Designing a helical minibinder against ZapB

A lone cysteine sat near the end of the target chain, among leucines and isoleucines that formed a largely nonpolar helical face. That target was the cell division protein ZapB from Bacteroidota, or possibly one domain of it. Every structure and outcome here was computed, and none was measured in an experiment.

The target sequence was: MTTQDYINSISTKVQQVLKRYDSLKKENAVLKENYEKLKLQQEELKQRVDEMRQQELLLKASAAPLNPEEKKEMVQKINSYLRNIDKCISLLGK

The starting binder, 79 residues long, was: SPRARALLTLAIVQANLEPVAKILPFISVLARDDAANAPRTPPGEVRRSRRELRRLARRARRAERRLRRIADRARRALS

Predicted complex (target, then binder):
Amino acid sequence: MTTQDYINSISTKVQQVLKRYDSLKKENAVLKENYEKLKLQQEELKQRVDEMRQQELLLKASAAPLNPEEKKEMVQKINSYLRNIDKCISLLGK
Amino acid sequence: SPRARALLTLAIVQANLEPVAKILPFISVLARDDAANAPRTPPGEVRRSRRELRRLARRARRAERRLRRIADRARRALS
């Protein structure tokens, strides 16, 4: 085995390591971006839950029934919230 | 790394379990309101509202179960 054969082998291995490093760096960036996006969605959902909790307390304290529009809005908020959770679960399953 | 992915998964699941569990009591309040208004509401509308609330409750329970299963898998990956 010649000196040139050793040099070529080392050069190939260095190129493979650099290529693998770049690939991992790109994957890390994508994972970080997805994490931040999910974290923002989680914070939004937490705020919506706090709003529904406040509404629940008002309903328990109030003798007055909900009008049809308020009920429709609450059902729509629950649907939207569950849709967002389903998206989160889908992303976690990948 | 597999460990880092599992820890992230657990953090996200734990943050979502409480909000999901809060939906069920809220649906119960809405169902109680429907029952109080049933005498003044057309029977077809009462049935549709009741069915929709049951569907939402099933979806919420299913979402909670799926989150717990994902957490269990992530915990096993850490052990």

The binder laid two helices against ZapB. In each trial, a script changed the best design so far, which I'll call the reference.

Trial 1 changed phenylalanine 26 to leucine and leucine 30 to isoleucine, both in the binder's first helix. The variant ranked about the same, so the reference stayed. The smaller Leu26 kept the target's Met52 and Glu56 but lost Gln55, Met74 and Ile78, while Ile30 held Met74 and added Lys71.

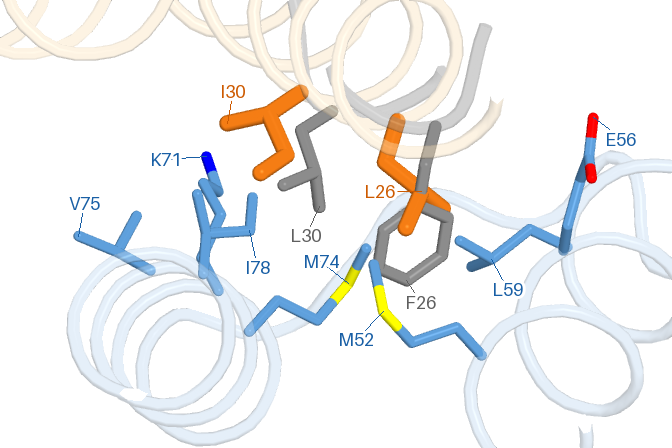
Phenylalanine 26 to leucine and leucine 30 to isoleucine near Met52 and Met74, with old side chains gray, new ones orange and target residues blue. Here and below, any dashes link polar atoms that lie close in one sampled model; the discussion ignores those that don't recur across predictions.

Trial 2 changed phenylalanine 26 to methionine. It ranked better and became the reference. Met26 kept the target's Met74 and Ile78, trading Met52, Gln55 and Glu56 for Lys77, and the binder's Ile23 now reached Ile78 too. A flexible nonpolar chain may have let the helix settle against this patch more easily than a rigid ring.

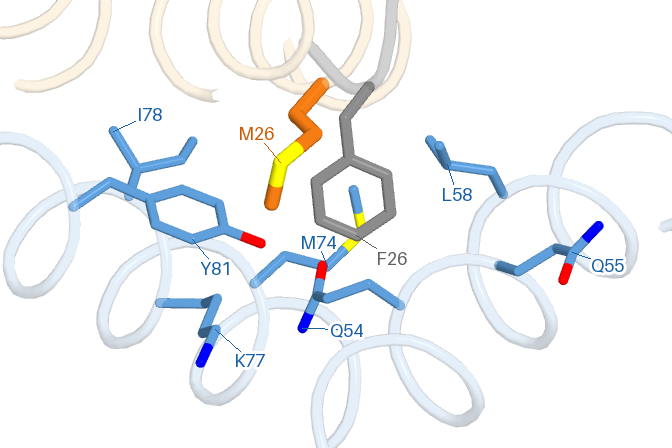
Phenylalanine 26 to methionine, with the target's Met74, Lys77 and Ile78.

Trial 3 changed isoleucine 12 to lysine and isoleucine 23 to phenylalanine, and it scored below the reference. Lys12 still touched the target's Leu92, while Phe23 added Ile85 to Ile78, Tyr81 and Leu82. Elsewhere, the binder's Asn16 left the target's cysteine, Cys88. Either a charge beside leucine or a crowding ring could have been responsible.

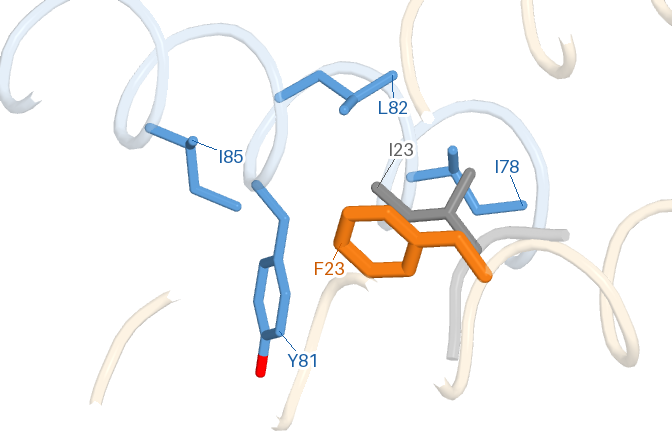
Isoleucine 23 to phenylalanine, with the target's Ile78, Tyr81, Leu82 and Ile85.

Trial 4 changed isoleucine 23 to threonine and leucine 30 to alanine. It ranked far worse, and the binder could not be placed reliably. Ile23 had rested against the target's Ile78, Tyr81 and Leu82, and Leu30 against Lys71 and Met74. Shrinking both probably removed too much nonpolar surface.

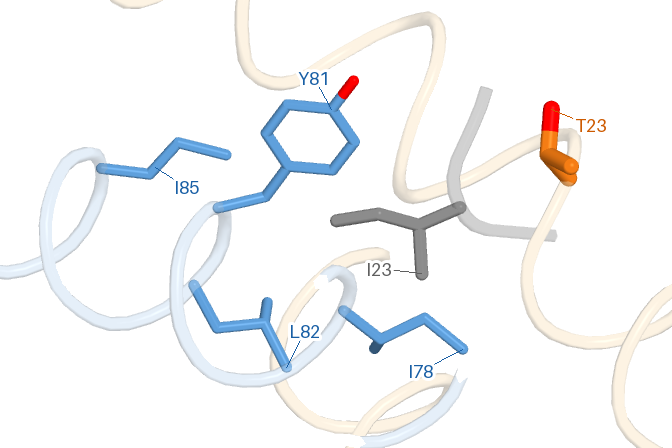
Isoleucine 23 to threonine, laid onto the earlier pose beside the target's Ile78, Tyr81 and Leu82.

Trial 5 changed methionine 26 to tryptophan and valine 29 to leucine. It came out about level and was not kept. Trp26 retained the target's Met74 and Ile78 and exchanged Lys77 for Gln54, Leu58 and Tyr81, while Leu29 kept Leu58 but lost Met74. Together, the larger side chains brought no clear benefit.

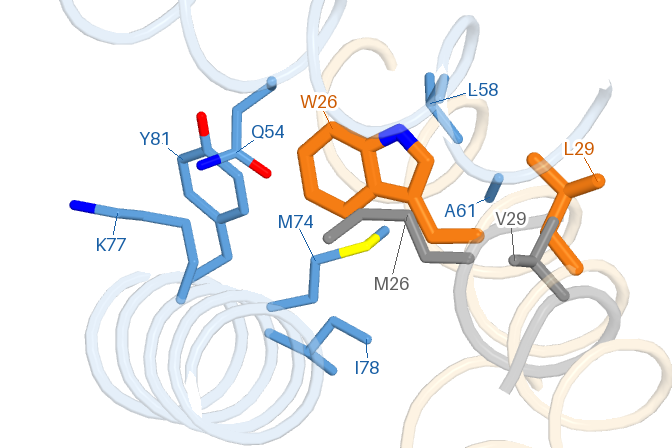
Methionine 26 to tryptophan and valine 29 to leucine, with the target's Leu58, Met74 and Tyr81.

Trial 6 changed arginine 54 to glutamate in the second helix. The ranking hardly moved, and the reference stood. Neither side chain made lasting contact with ZapB, which probably explained why reversing the charge mattered so little.

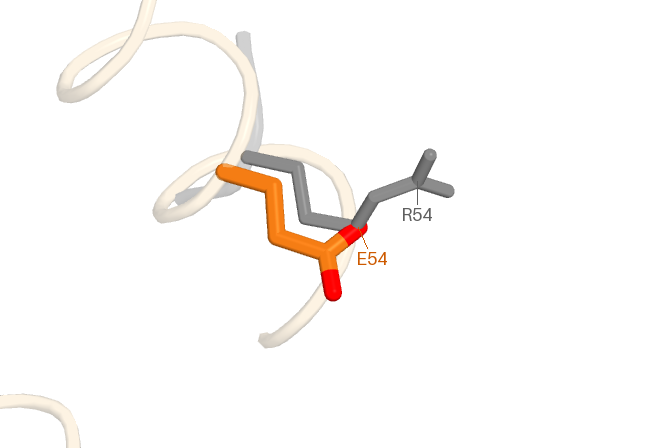
Arginine 54 to glutamate, with no target residue close enough to draw.

Trial 7 changed proline 19 to isoleucine and proline 25 to valine. The pair came out ahead in the prediction and was carried forward. Ile19 touched the target's Tyr81 and Ile85, as proline had, and position 25 still had no steady partner. Proline lacks the backbone hydrogen that helical hydrogen bonds need, so these replacements may have steadied the first helix.

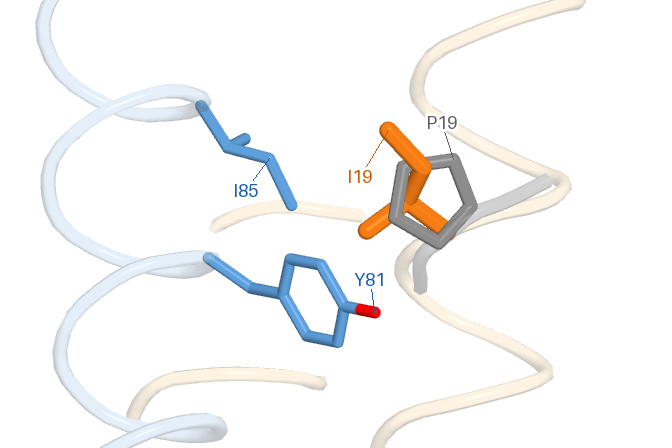
Proline 19 to isoleucine, with the target's Tyr81 and Ile85.

Trial 8 changed alanine 15 to proline and arginine 66 to lysine. It scored about even and was set aside. Position 15 had no stable contact either way, and Lys66 preserved both the positive charge and the contact with the target's Ile89. The contacts did not explain why a new helical proline was tolerated.

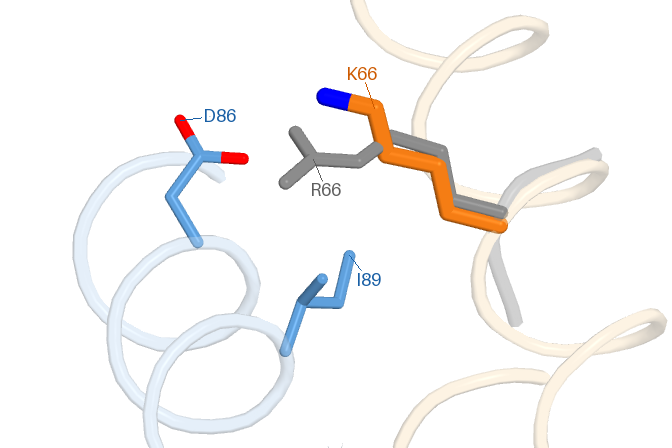
Arginine 66 to lysine, with the target's Asp86 and Ile89.

Trial 9 changed arginine 5 to glutamate, lysine 22 to valine and asparagine 37 to aspartate. Superior by the score, it became the reference. Position 22 moved from the target's Tyr81 to Met52 and Glu56. Asp37 turned a glancing contact with the target's Lys71 into a salt bridge, while Glu5 only grazed Tyr35. The binder also shifted, bringing its Leu8 against the target's Tyr35, Leu38 and Lys39. Both charge pairing and reseating may have helped, but no single change could be credited.

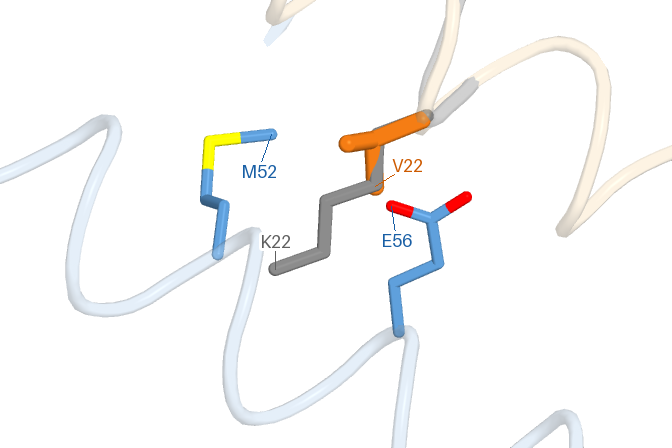
Lysine 22 to valine beside the target's Met52 and Glu56, with the old binder laid onto the new pose.

Trial 10 changed glutamate 18 to leucine, and the variant was predicted to bind more weakly. Glu18 had lain against the target's Val49 and formed a salt bridge with Arg53. Leucine lost the bridge and scarcely reached Val49, suggesting that this spot rewarded a complementary charge over extra nonpolar surface.

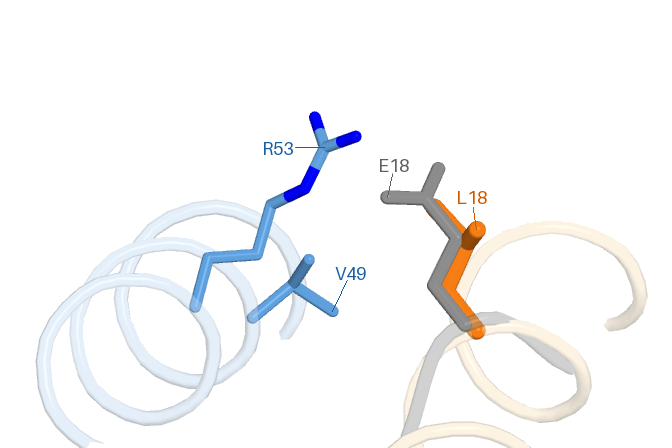
Glutamate 18 to leucine, with the target's Val49 and Arg53.

Trial 11 changed valine 29 to tryptophan. It ranked worse. Valine had only brushed the target's Leu59 and Leu66, whereas tryptophan pressed against Leu59 and Lys60. However, the binder's Val22, Val25 and Asp33 lost their packing against Glu56, Lys60 and Leu66, respectively. The large ring apparently made room at its neighbors' expense.

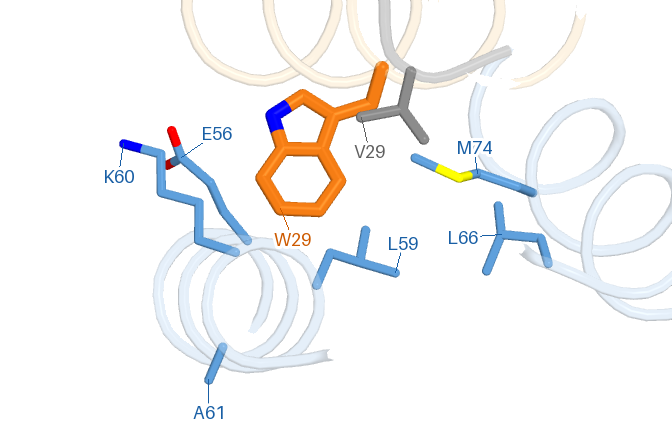
Valine 29 to tryptophan, with the target's Leu59, Lys60 and Leu66.

Trial 12 changed leucine 8 to tyrosine, threonine 9 to isoleucine and isoleucine 19 to glutamate. It came out behind in the prediction. Positions 8 and 9 kept their partners, and Tyr8 added a hydrogen bond to the target's Tyr35. Glu19 gained a salt bridge with the target's Arg48 but lost Ile85. Holding that charge against nonpolar Val49 and Met52 may have cost more than the bridge returned.

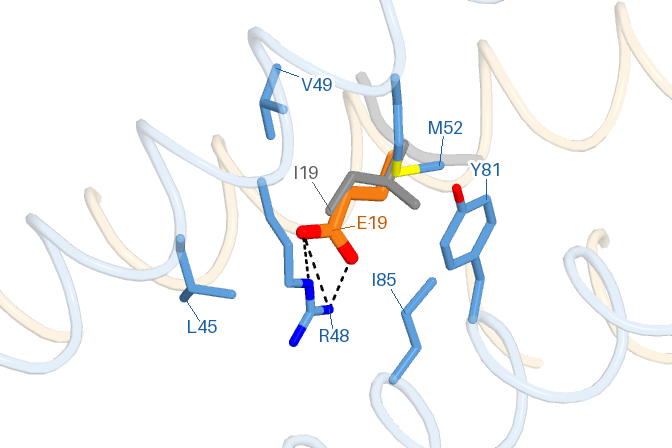
Isoleucine 19 to glutamate, with the target's Arg48, Val49, Met52 and Ile85.

Trial 13 changed alanine 15 to valine, alanine 60 to serine and alanine 63 to valine. The result was inferior by the score. Val15 added the target's Lys46 to Leu45, Ser60 skimmed Leu82 as alanine had, and Val63 made firmer contact with Ile85. Meanwhile, the binder's Ile12 lost Leu45. Extra bulk may have disturbed a close fit, though the contacts offered no clear explanation.

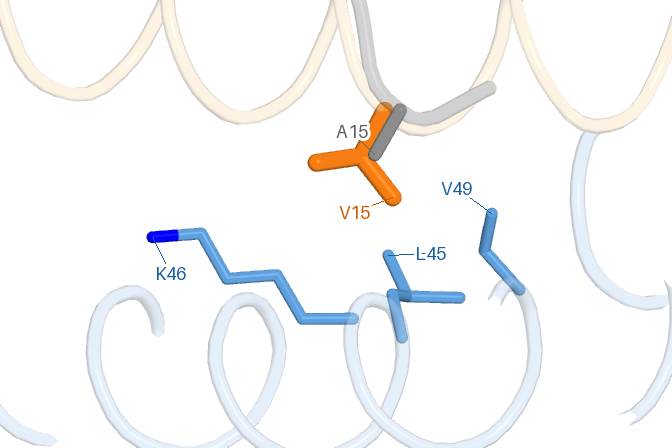
Alanine 15 to valine, with the target's Leu45, Lys46 and Val49.

Trial 14 changed valine 25 to aspartate and leucine 56 to histidine. It roughly tied with the reference, which was retained. Asp25 formed a salt bridge with the target's Lys60 but sat beside the like-charged Glu56, both formerly touched by valine. His56 reached beyond the target's Ile78 to Asn79 and Leu82, while the binder's Leu30 and Asp33 lost packing against Lys71. Gains and losses plausibly cancelled.

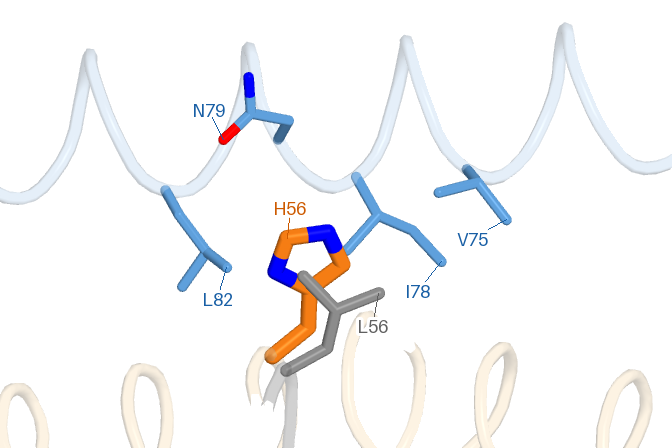
Leucine 56 to histidine, with the target's Ile78, Asn79 and Leu82.

Trial 15 changed isoleucine 23 to arginine, methionine 26 to lysine and alanine 63 to valine. It scored far below the reference, with no trustworthy arrangement of the complex. Ile23 and Met26 had covered the target's Met74, Ile78, Tyr81 and Leu82. Burying positive charges there was a likely problem, although Val63 may have contributed.

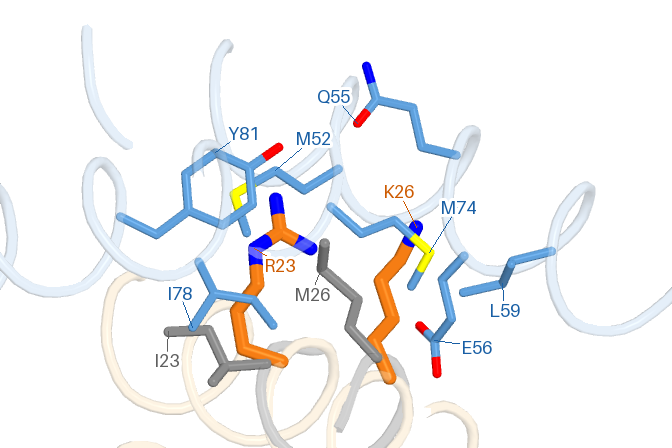
Isoleucine 23 to arginine and methionine 26 to lysine, laid onto the earlier pose beside the target's Met74, Ile78 and Tyr81.

Trial 16 changed leucine 8 to methionine and valine 29 to isoleucine. Predicted binding was weaker. Met8 kept leucine's partners, and Ile29 leaned more firmly on the target's Leu59. Elsewhere, the binder's Glu18 and Asp33 lost their salt bridges to Arg53 and Lys71, suggesting that even conservative changes could nudge charged pairs apart.

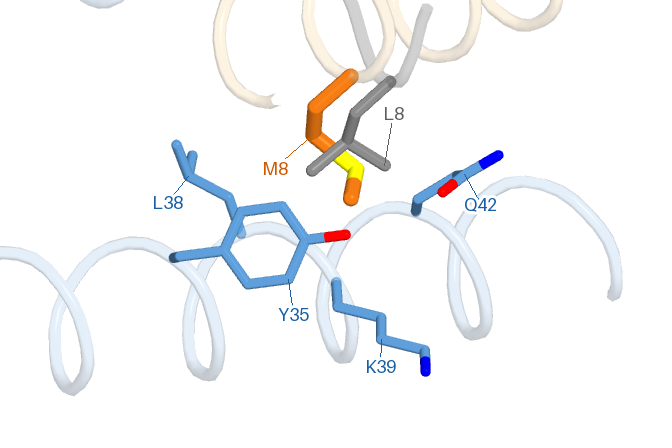
Leucine 8 to methionine, with the target's Tyr35, Leu38, Lys39 and Gln42.

Trial 17 changed isoleucine 27 to threonine, leucine 30 to serine and leucine 56 to arginine. It came out far behind, and the prediction found no dependable position for the binder. Leu30 had met the target's Lys71 and Met74, while Leu56 and, faintly, Ile27 had met Ile78. Polar replacements probably left this patch without a matching surface.

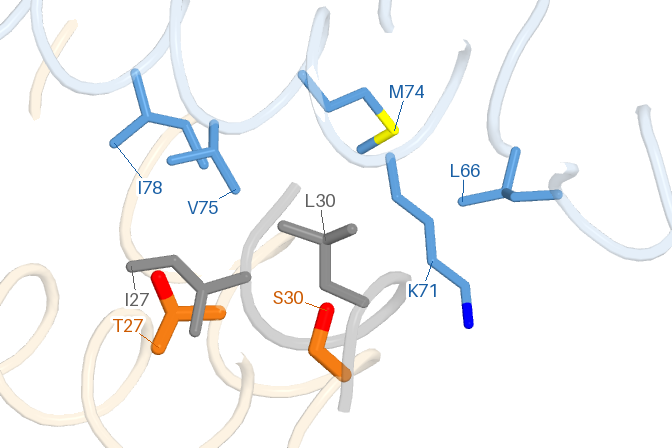
Leucine 30 to serine and isoleucine 27 to threonine, laid onto the earlier pose beside the target's Lys71, Met74 and Ile78.

Trial 18 changed isoleucine 12 to arginine, isoleucine 19 to methionine and methionine 26 to arginine. It ranked worse. Arg12 kept the target's Leu92 but lost Leu38, Gln42 and Leu45. Met19 lost Val49, and Arg26 kept only Met74. The binder's Leu8 also shed contacts, as though the new charges had loosened the first helix from its nonpolar partners.

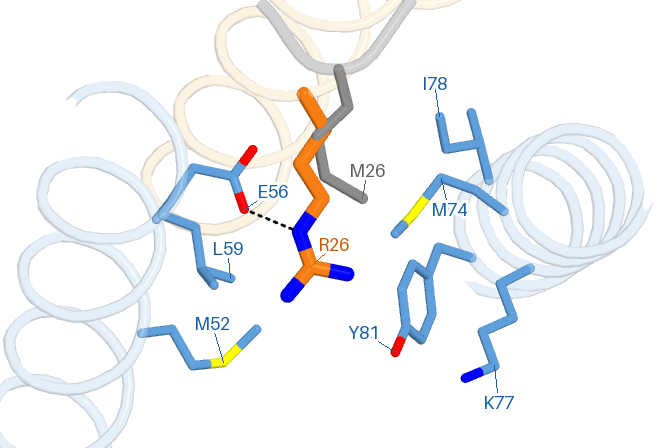
Methionine 26 to arginine, with the target's Met74, Ile78 and Tyr81.

The best design overall came from trial 9. It carried Glu5, Ile19, Val22, Val25, Met26 and Asp37, ranked far better than the start, and had a confidently predicted interface.

Its sequence was: SPRAEALLTLAIVQANLEIVAVILVMISVLARDDAADAPRTPPGEVRRSRRELRRLARRARRAERRLRRIADRARRALS

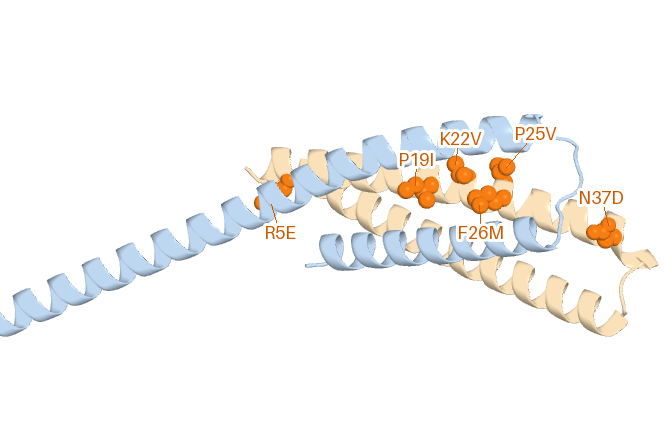
The whole final complex, with the target pale blue, the binder pale orange and side chains that differ from the start as orange spheres.

So what did ZapB want from a binder? Above all, the predictions favored nonpolar cover over its Met74, Ile78, Tyr81 and Leu82, supplied by the binder's Ile23, Met26, Leu30 and Leu56. Methionine at 26 was the only improvement isolated on its own. The binder's Leu8, Ile12, Ile19 and Val22 extended the nonpolar stripe along the target's Leu38, Leu45, Val49 and Met52, while its Leu67 and Ile70 covered Ile89 and Leu92.

Around that stripe, the favored design paired opposite charges: the binder's Glu18 with the target's Arg53, its Asp33, Asp34 and Asp37 with Lys71, and its Arg59 with Asp86. Of these, only Glu18 was tested alone. Replacing the prolines at 19 and 25 together was also favored.

The predictions argued against removing the acid at 18, placing tryptophan at 29, or enlarging alanines 15, 60 and 63 together. They argued most strongly against combinations that put small, polar or charged side chains in place of the binder's nonpolar core at 23, 26 and 30.